The target was large ribosomal subunit protein bL12 from Flavobacteriales.

Target sequence: MIEKLAEQLVNLTVKQVNELAIFLKKEYGIKPETTSVKMENTSSQKEKTYEKEEKNFFNIILKSSGNSKLSVVKLVKEITGKGLKESKDLVDNIPSLLKESVNKKEAEDFKNRFEEIGAEVELK

Starting nanobody, numbered sequentially: QVQLVETGGGSVQAGDSLTLSCAASERIDPFYTLGWYRQVPGKEREPVAALDVSTDTANYADSVEGRFTISRDNAKNTMYLRMSSLKPEDTAVYYCAARTYESGGRFTRYWGQGTQVTVSS

Backbone model:
Amino acid sequence: MIEKLAEQLVNLTVKQVNELAIFLKKEYGIKPETTSVKMENTSSQKEKTYEKEEKNFFNIILKSSGNSKLSVVKLVKEITGKGLKESKDLVDNIPSLLKESVNKKEAEDFKNRFEEIGAEVELK
Amino acid sequence: QVQLVETGGGSVQAGDSLTLSCAASERIDPFYTLGWYRQVPGKEREPVAALDVSTDTANYADSVEGRFTISRDNAKNTMYLRMSSLKPEDTAVYYCAARTYESGGRFTRYWGQGTQVTVSS
Repeated sequence: MIEKLAEQLVNLTVKQVNELAIFLKKEYGIKPETTSVKMENTSSQKEKTYEKEEKNFFNIILKSSGNSKLSVVKLVKEITGKGLKESKDLVDNIPSLLKESVNKKEAEDFKNRFEEIGAEVELK
Repeated sequence: QVQLVETGGGSVQAGDSLTLSCAASERIDPFYTLGWYRQVPGKEREPVAALDVSTDTANYADSVEGRFTISRDNAKNTMYLRMSSLKPEDTAVYYCAARTYESGGRFTRYWGQGTQVTVSS
């Protein structure tokens, strides 16, 4: 069975073998050259630059409330949506988890907001 | 103690949709975070989707963005993962997870037992 195919490919289908090889690799594309020529546009280039950032789940840890504990409690309450007691507990028991599994944009925004009022925050 | 039980896993074809359910033994409206993770044999468990309960804000892994939706039904104490446009690379064991606030800045995390999802070409 396979021997018969191989025999064909070797001679009668030398063109097929050649085509196969070329097909699998260069002429067409298999070469892949690409394939997506359009992809080589921006998107393939962007794809290459995007391969590095994969972390999109961040935890926000309060490390220090600085000198403005009351302002920090208010901000914690705002971003967590929890009650005042729970928010004070988080600020009183640092290092504490403020948010879990947020995206990078949100995490950086929250970090900046805390730092503006003197708090120290870590993104993990 | 909170118990989480997943259902809804199974075998489907590429392009199909499937919805996973995770029932909690307690009310979920006071929880902190709800989430779904998945694990392929030989790899680490990875996050797929997360939902902040109080703000109702969801976050997704890039590989499932636009295809998967996390949601919840407080009346049924159940969270869901709606998976559409499934691909063979979505094949994994899916775990639901929850984080609850205890007191004094402390949290507890709970996991379900896992449910298999298999997507064939």

All structures were modelled, and every statement about binding is a prediction drawn from those models, not a measurement.

## Mutant 1: F31→I, Y32→R, N59→R

In the nanobody's CDR1, the F31 backbone hydrogen-bonded to target K82, while Y32 lay against K82 and bonded to the L98 backbone. In CDR2, N59 bonded to target N56 and S101 and touched F57 and N103. Replacing all three was predicted to be very harmful. No reliable binding pose emerged, and the damage could not be assigned to any one mutation.

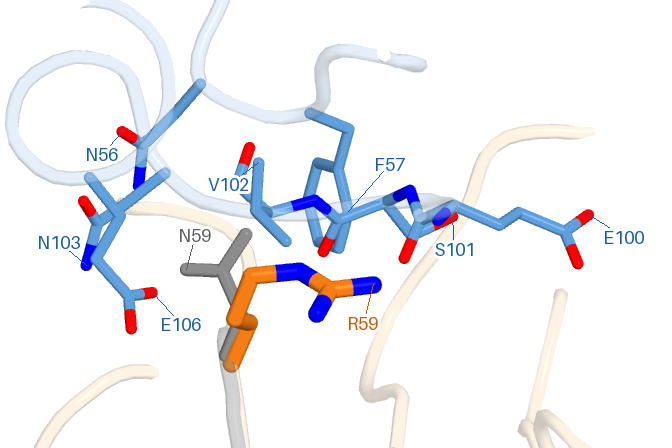
N59→R overlaid on the earlier pose near target N56, F57 and S101, with the old side chain gray, the new one orange and target residues blue. Dashes in these pictures mark polar contacts in a single prediction; the discussion ignores those that don't recur across predictions.

## Mutant 2: Y32→S

This mutation removed only the tyrosine that met target K82 and L98. Predicted binding was far weaker than for the baseline, still the starting design, and the model could not place the nanobody with confidence. Serine keeps a hydroxyl but has neither the ring nor its reach, suggesting that this site needed bulk.

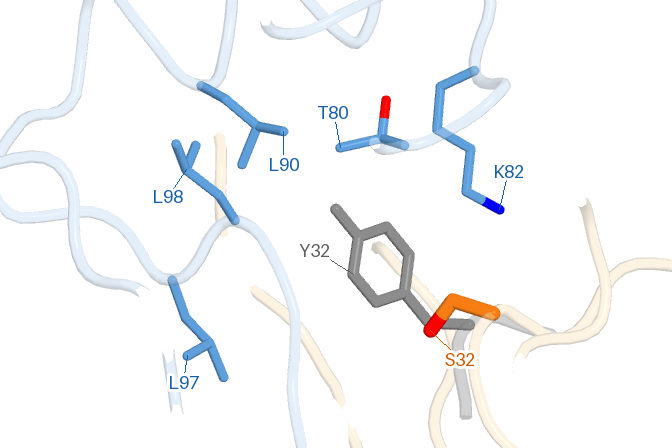
Y32→S with target K82, L97 and L98.

## Mutant 3: G105→R

G105 in CDR3 only grazed target D89, L90 and N93. Arginine here was predicted to be damaging. It lay against target N93 and P95, while binder S54 lost its bond to the target T80 backbone and gained one to K82. The loop may have needed glycine's flexibility, though the contacts gave no clear explanation.

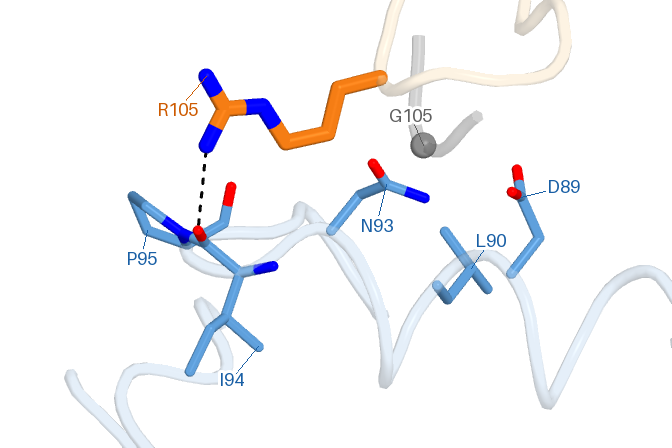
G105→R with target D89, N93 and P95.

## Mutant 4: Y101→F

Y101 in CDR3 rested on target E86 and hydrogen-bonded to D89. Without its hydroxyl, predicted binding was weaker. The phenylalanine touched target K82, E86 and L90 but could not bond to D89. The added packing apparently did not make up for losing a donor to that carboxylate.

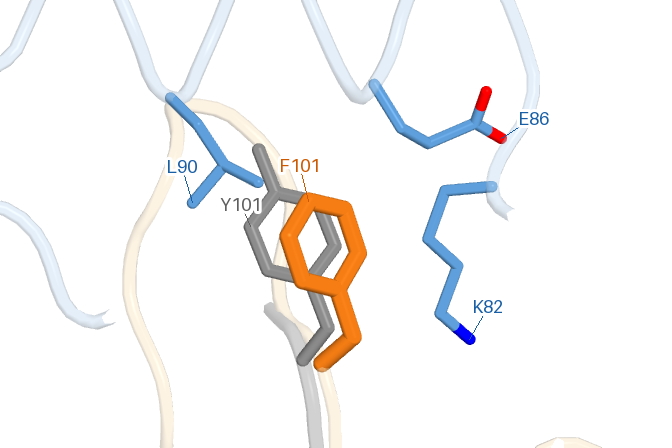
Y101→F with target K82, E86 and L90, the old binder overlaid on the new pose.

## Mutant 5: F107→V

F107 in CDR3 covered two target leucines, L90 and L97. Shrinking it to valine was predicted to be harmful. V107 reached only L97, and binder Y32, T33 and S54 each lost a hydrogen bond, although others formed. The cost may have come from this wider rearrangement as much as from the smaller hydrophobic contact.

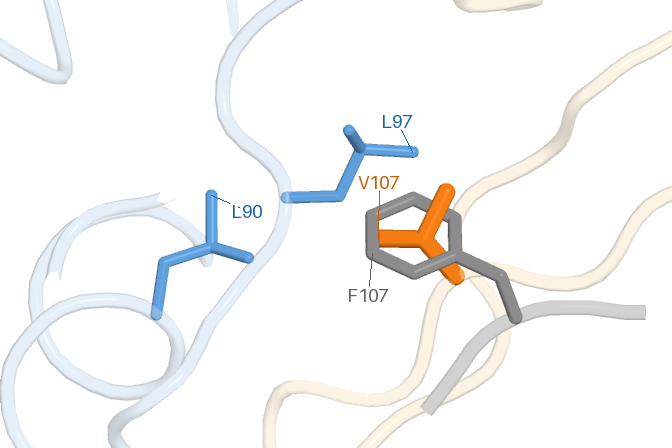
F107→V with target L90 and L97.

## Mutant 6: Y32→N, T33→N, S54→T

Alongside Y32, this mutant changed T33 in CDR1, which bonded to target E100, and S54 in CDR2, which bonded to the target T80 backbone and touched G81. Predicted binding was much weaker. All three new residues still made hydrogen bonds: N32 to target K82, N33 to the E100 backbone and T54 to the T80 backbone. Loss of the ring at 32 was a plausible cause, given mutant 2, but was not isolated here.

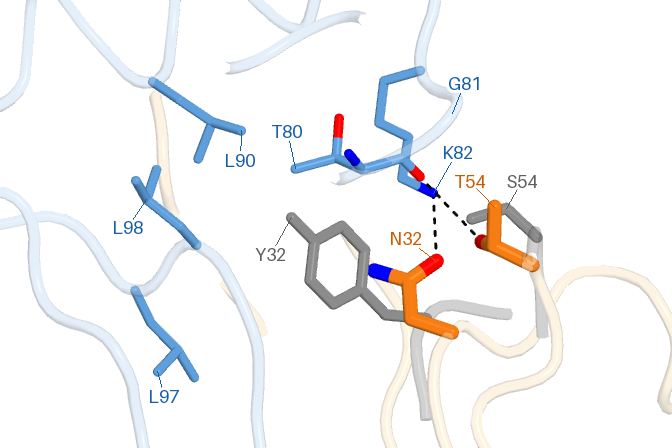
Y32→N and S54→T with target T80, G81 and K82.

## Mutant 7: Y32→F, G104→R, F107→L

Y32 had contacted target K82 and L98, and F107 target L90 and L97, whereas G104 in CDR3 had hardly reached target D89 and N93. The combination was predicted to be advantageous and became the baseline.

F32 packed against target T80, K82 and L98, the R104 backbone bonded to N93, and L107 kept the L97 contact. Binder Y101 now touched target L90, and the binder P30 backbone bonded to K82. The ring at 32 evidently could serve without a hydroxyl, but no single mutation could be credited with the gain.

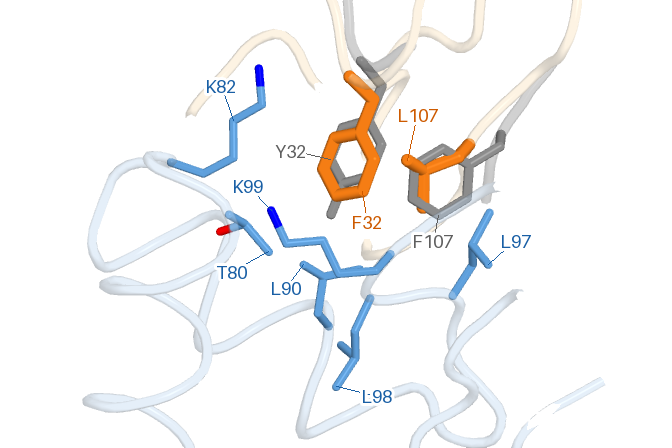
Y32→F and F107→L with target T80, K82, L90, L97 and L98.

## Mutant 8: L107→V

In the new baseline, L107 touched only target L97. Valine was predicted to be tolerated, with no real gain, so leucine stayed. V107 preserved that contact. Valine had fared worse against phenylalanine in mutant 5, but here there was no L90 contact left for this position to lose, which may explain the difference.

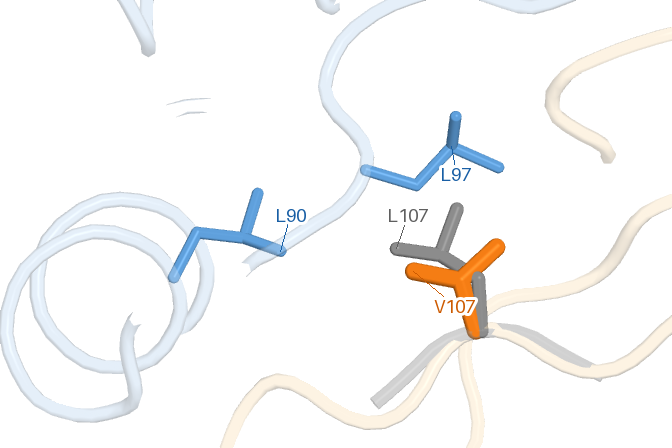
L107→V with target L90 and L97, the old binder overlaid on the new pose.

## Mutant 9: S54→K

S54 now hydrogen-bonded to target K99 and the I79 backbone. With lysine, predicted binding was about the same, and the baseline was kept. K54 gave up both bonds and lay along target T80 and G81, so packing from its long side chain may have offset the loss.

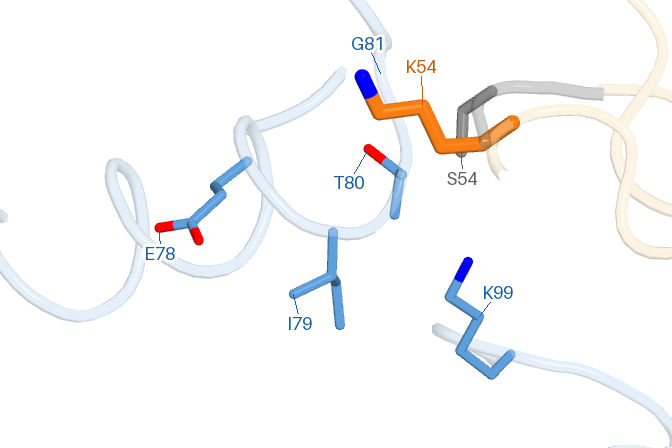
S54→K with target I79, T80, G81 and K99.

## Mutant 10: R104→Q

R104 bonded to target N93 through its own backbone. Glutamine was predicted to be harmless but no better, and was not carried forward. Q104 made the same bond, suggesting that arginine's positive charge added little despite the nearby target D89.

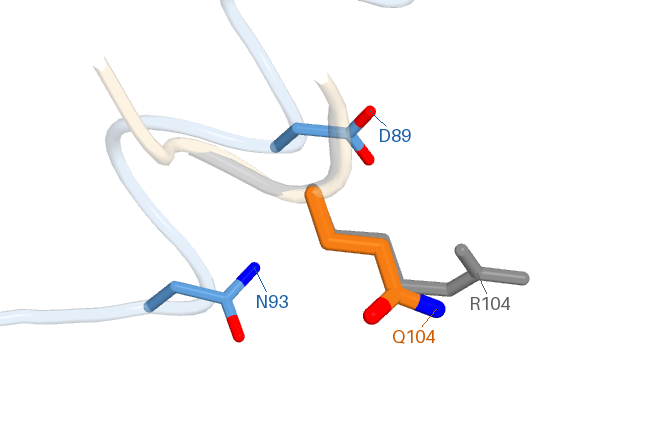
R104→Q with target D89 and N93, the old binder overlaid on the new pose.

## Mutant 11: F32→L, Y101→F, L107→R

F32 had packed against target T80, K82 and L98, Y101 had touched E86 and L90 and bonded to D89, and L107 had rested on L97. Together the replacements were predicted to be damaging. L32 touched only target L97, and F101 met K82 and L90 without the D89 bond. R107 spanned target L90 and L97 and bonded to the L97 backbone. The losses at 32 and 101 probably outweighed those additions, though their shares could not be separated.

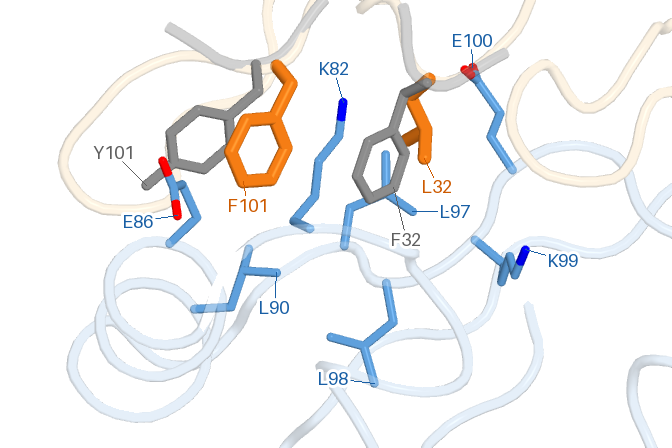
Y101→F and F32→L with target K82, E86, L90 and L97.

## Mutant 12: Y101→P

Here Y101, with its contacts to target E86, D89 and L90, was changed alone. Proline was predicted to be severely harmful. It made no lasting contact, and the nanobody shifted, pulling its F32 off target T80 and L98. Proline lacks both the aromatic ring and the hydroxyl, and its constrained backbone may also have distorted CDR3.

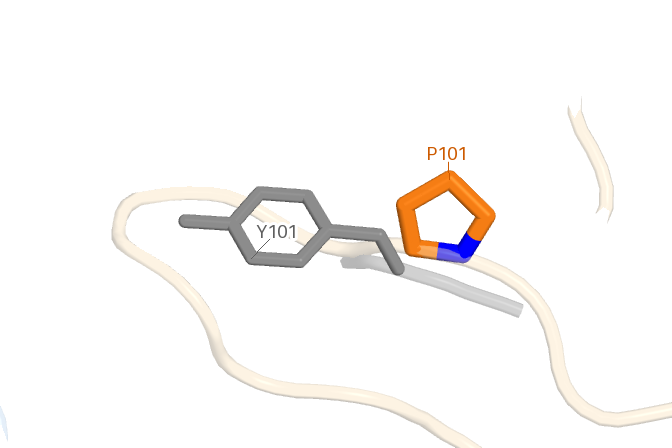
Y101→P, with the old binder overlaid on the new pose and no target residue close enough to draw.

## Mutant 13: F32→V, T33→N, D52→T

F32 sat against target T80, K82 and L98, T33 touched E100, and D52 in CDR2 formed a salt bridge with K99. Predicted binding of the triple mutant was far weaker, and no dependable pose was found. Removing an aromatic ring and a complementary charge together probably cost too much, but the individual effects remained unknown.

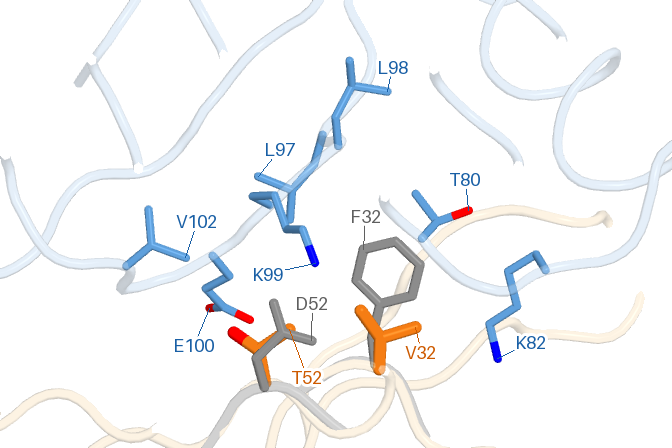
F32→V and D52→T overlaid on the earlier pose near target T80, K82 and K99.

## Mutant 14: P30→A, G105→L, R109→L

The backbone of P30 in CDR1 bonded to target K82, G105 skimmed D89, L90 and N93, and R109 in CDR3 formed a salt bridge with E100. These mutations were predicted to be highly damaging, leaving no trustworthy model of the complex. Leucine cannot pair with a glutamate's charge, and replacing a proline and a glycine may have reshaped both loops. Any of these could have contributed.

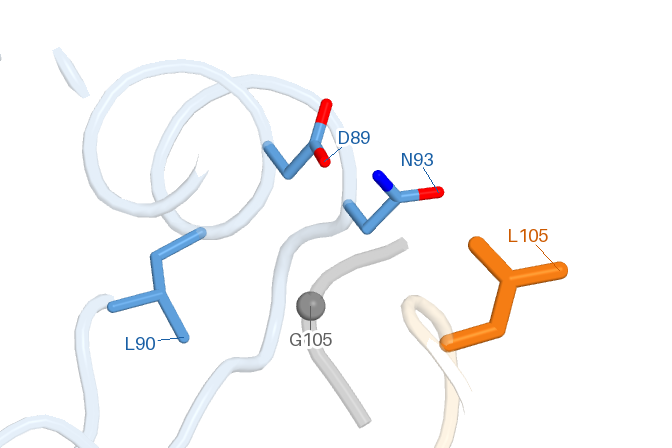
G105→L overlaid on the earlier pose near target D89, L90 and N93.

## Mutant 15: T55→Y

T55 in CDR2 made only marginal contact with target K99. Tyrosine was predicted to be helpful, and this mutant became the baseline. Y55 packed against target G81 and hydrogen-bonded to the E78 backbone. Neighbouring binder S54 returned from the target I79 backbone to T80 and G81, while binder F32 lost its contact with target L98. Glycine leaves the main chain exposed, so G81 probably offered a surface that a flat ring could cover and threonine could not reach.

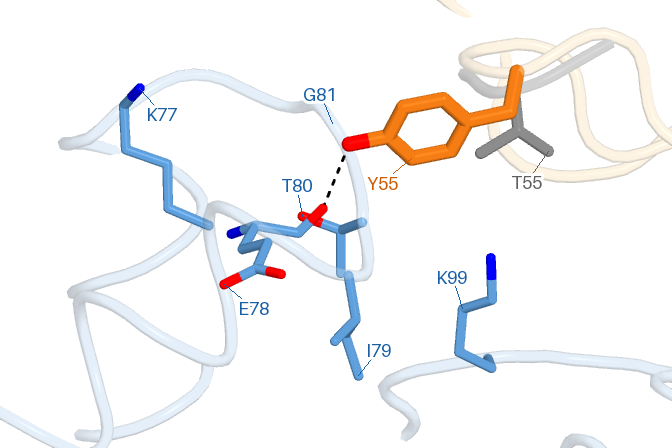
T55→Y with target E78, G81 and K99, the old binder overlaid on the new pose.

## Mutant 16: D52→E

D52 paired with target K99, and glutamate offered the same charge on a longer side chain. Predicted binding was weaker. The salt bridge survived, but binder S54 lost a hydrogen bond to target K82 and binder N59 lost one to target N56. The extra methylene may have nudged CDR2 out of position.

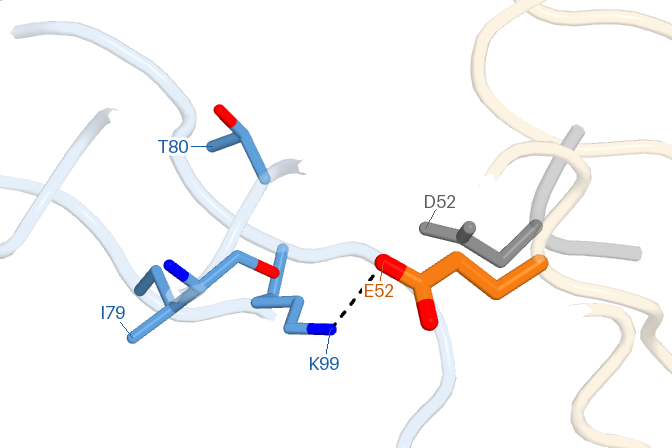
D52→E with target I79, T80 and K99.

## Mutant 17: R104→Q

R104, still bonded through its backbone to target N93, was changed again, now with Y55 present. Predicted binding was essentially unchanged, and arginine stayed. Q104 retained the bond, again suggesting that the main chain mattered more here than the charge.

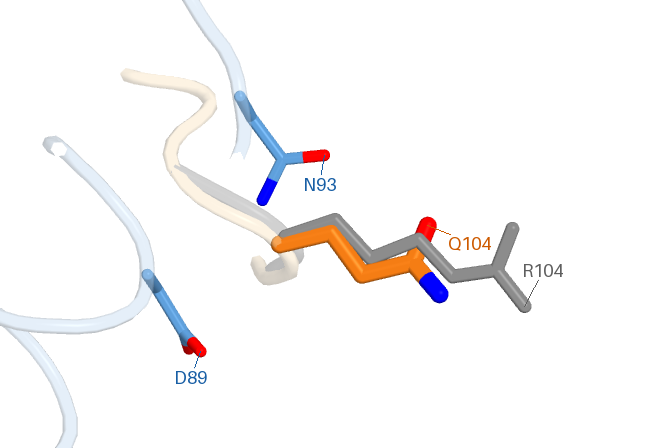
R104→Q with target D89 and N93.

## Mutant 18: Y55→F

Y55 covered target G81 and bonded to the E78 backbone. Removing its hydroxyl was predicted to be tolerated, without improving on the baseline. F55 lost the bond but packed against target I79, T80 and G81. The ring therefore seemed to be the useful part, whereas Y101 had also needed its hydroxyl.

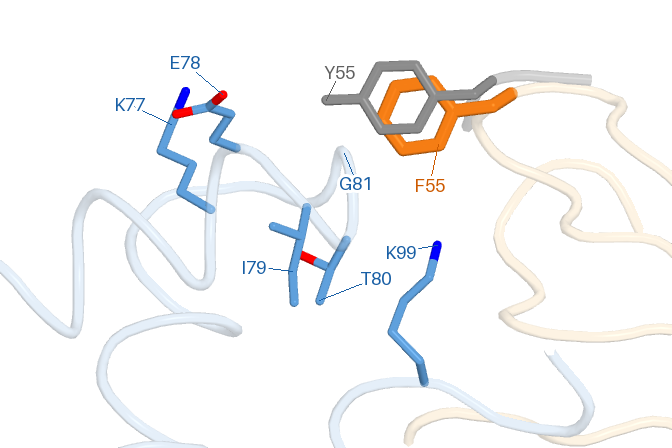
Y55→F with target E78, I79, T80 and G81.

## Final design and target preferences

The best design was mutant 15, carrying Y32→F, T55→Y, G104→R and F107→L. Its modelled interface was confident, and its predicted binding was far stronger than that of the starting nanobody.

Final sequence: QVQLVETGGGSVQAGDSLTLSCAASERIDPFFTLGWYRQVPGKEREPVAALDVSYDTANYADSVEGRFTISRDNAKNTMYLRMSSLKPEDTAVYYCAARTYESRGRLTRYWGQGTQVTVSS

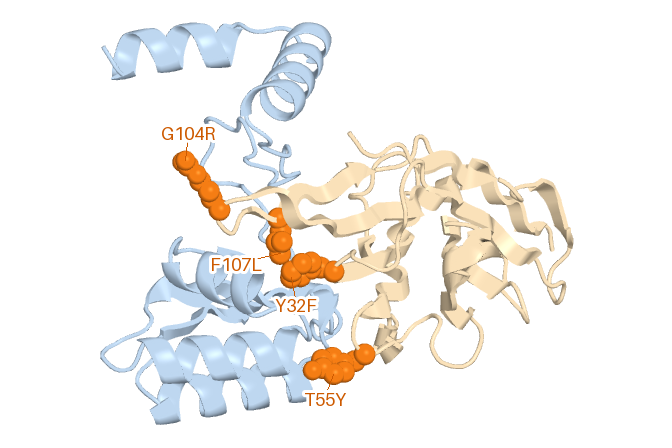
The final complex, with the target pale blue, the binder pale orange and side chains that differ from the start as orange spheres.

The predictions favored aromatic rings at binder positions 32 and 55, covering target T80, G81 and K82. At 101 they favored tyrosine, which packed on target E86 and bonded to D89, and at 52 aspartate over glutamate opposite target K99. Leucine or valine at 107 served against target L97 in the improved background, although valine fell short of phenylalanine in the original one. Position 104 accepted arginine or glutamine, and 54 accepted serine or lysine when tested.

The final model also kept binder R99 and R109 paired with target E100, and binder N59, P47 and A61 around target F57, though none was tested alone. The predictions argued against small or non-aromatic residues at 32, loss of the hydroxyl or ring at 101, a longer acid at 52, and bulky replacements for G105.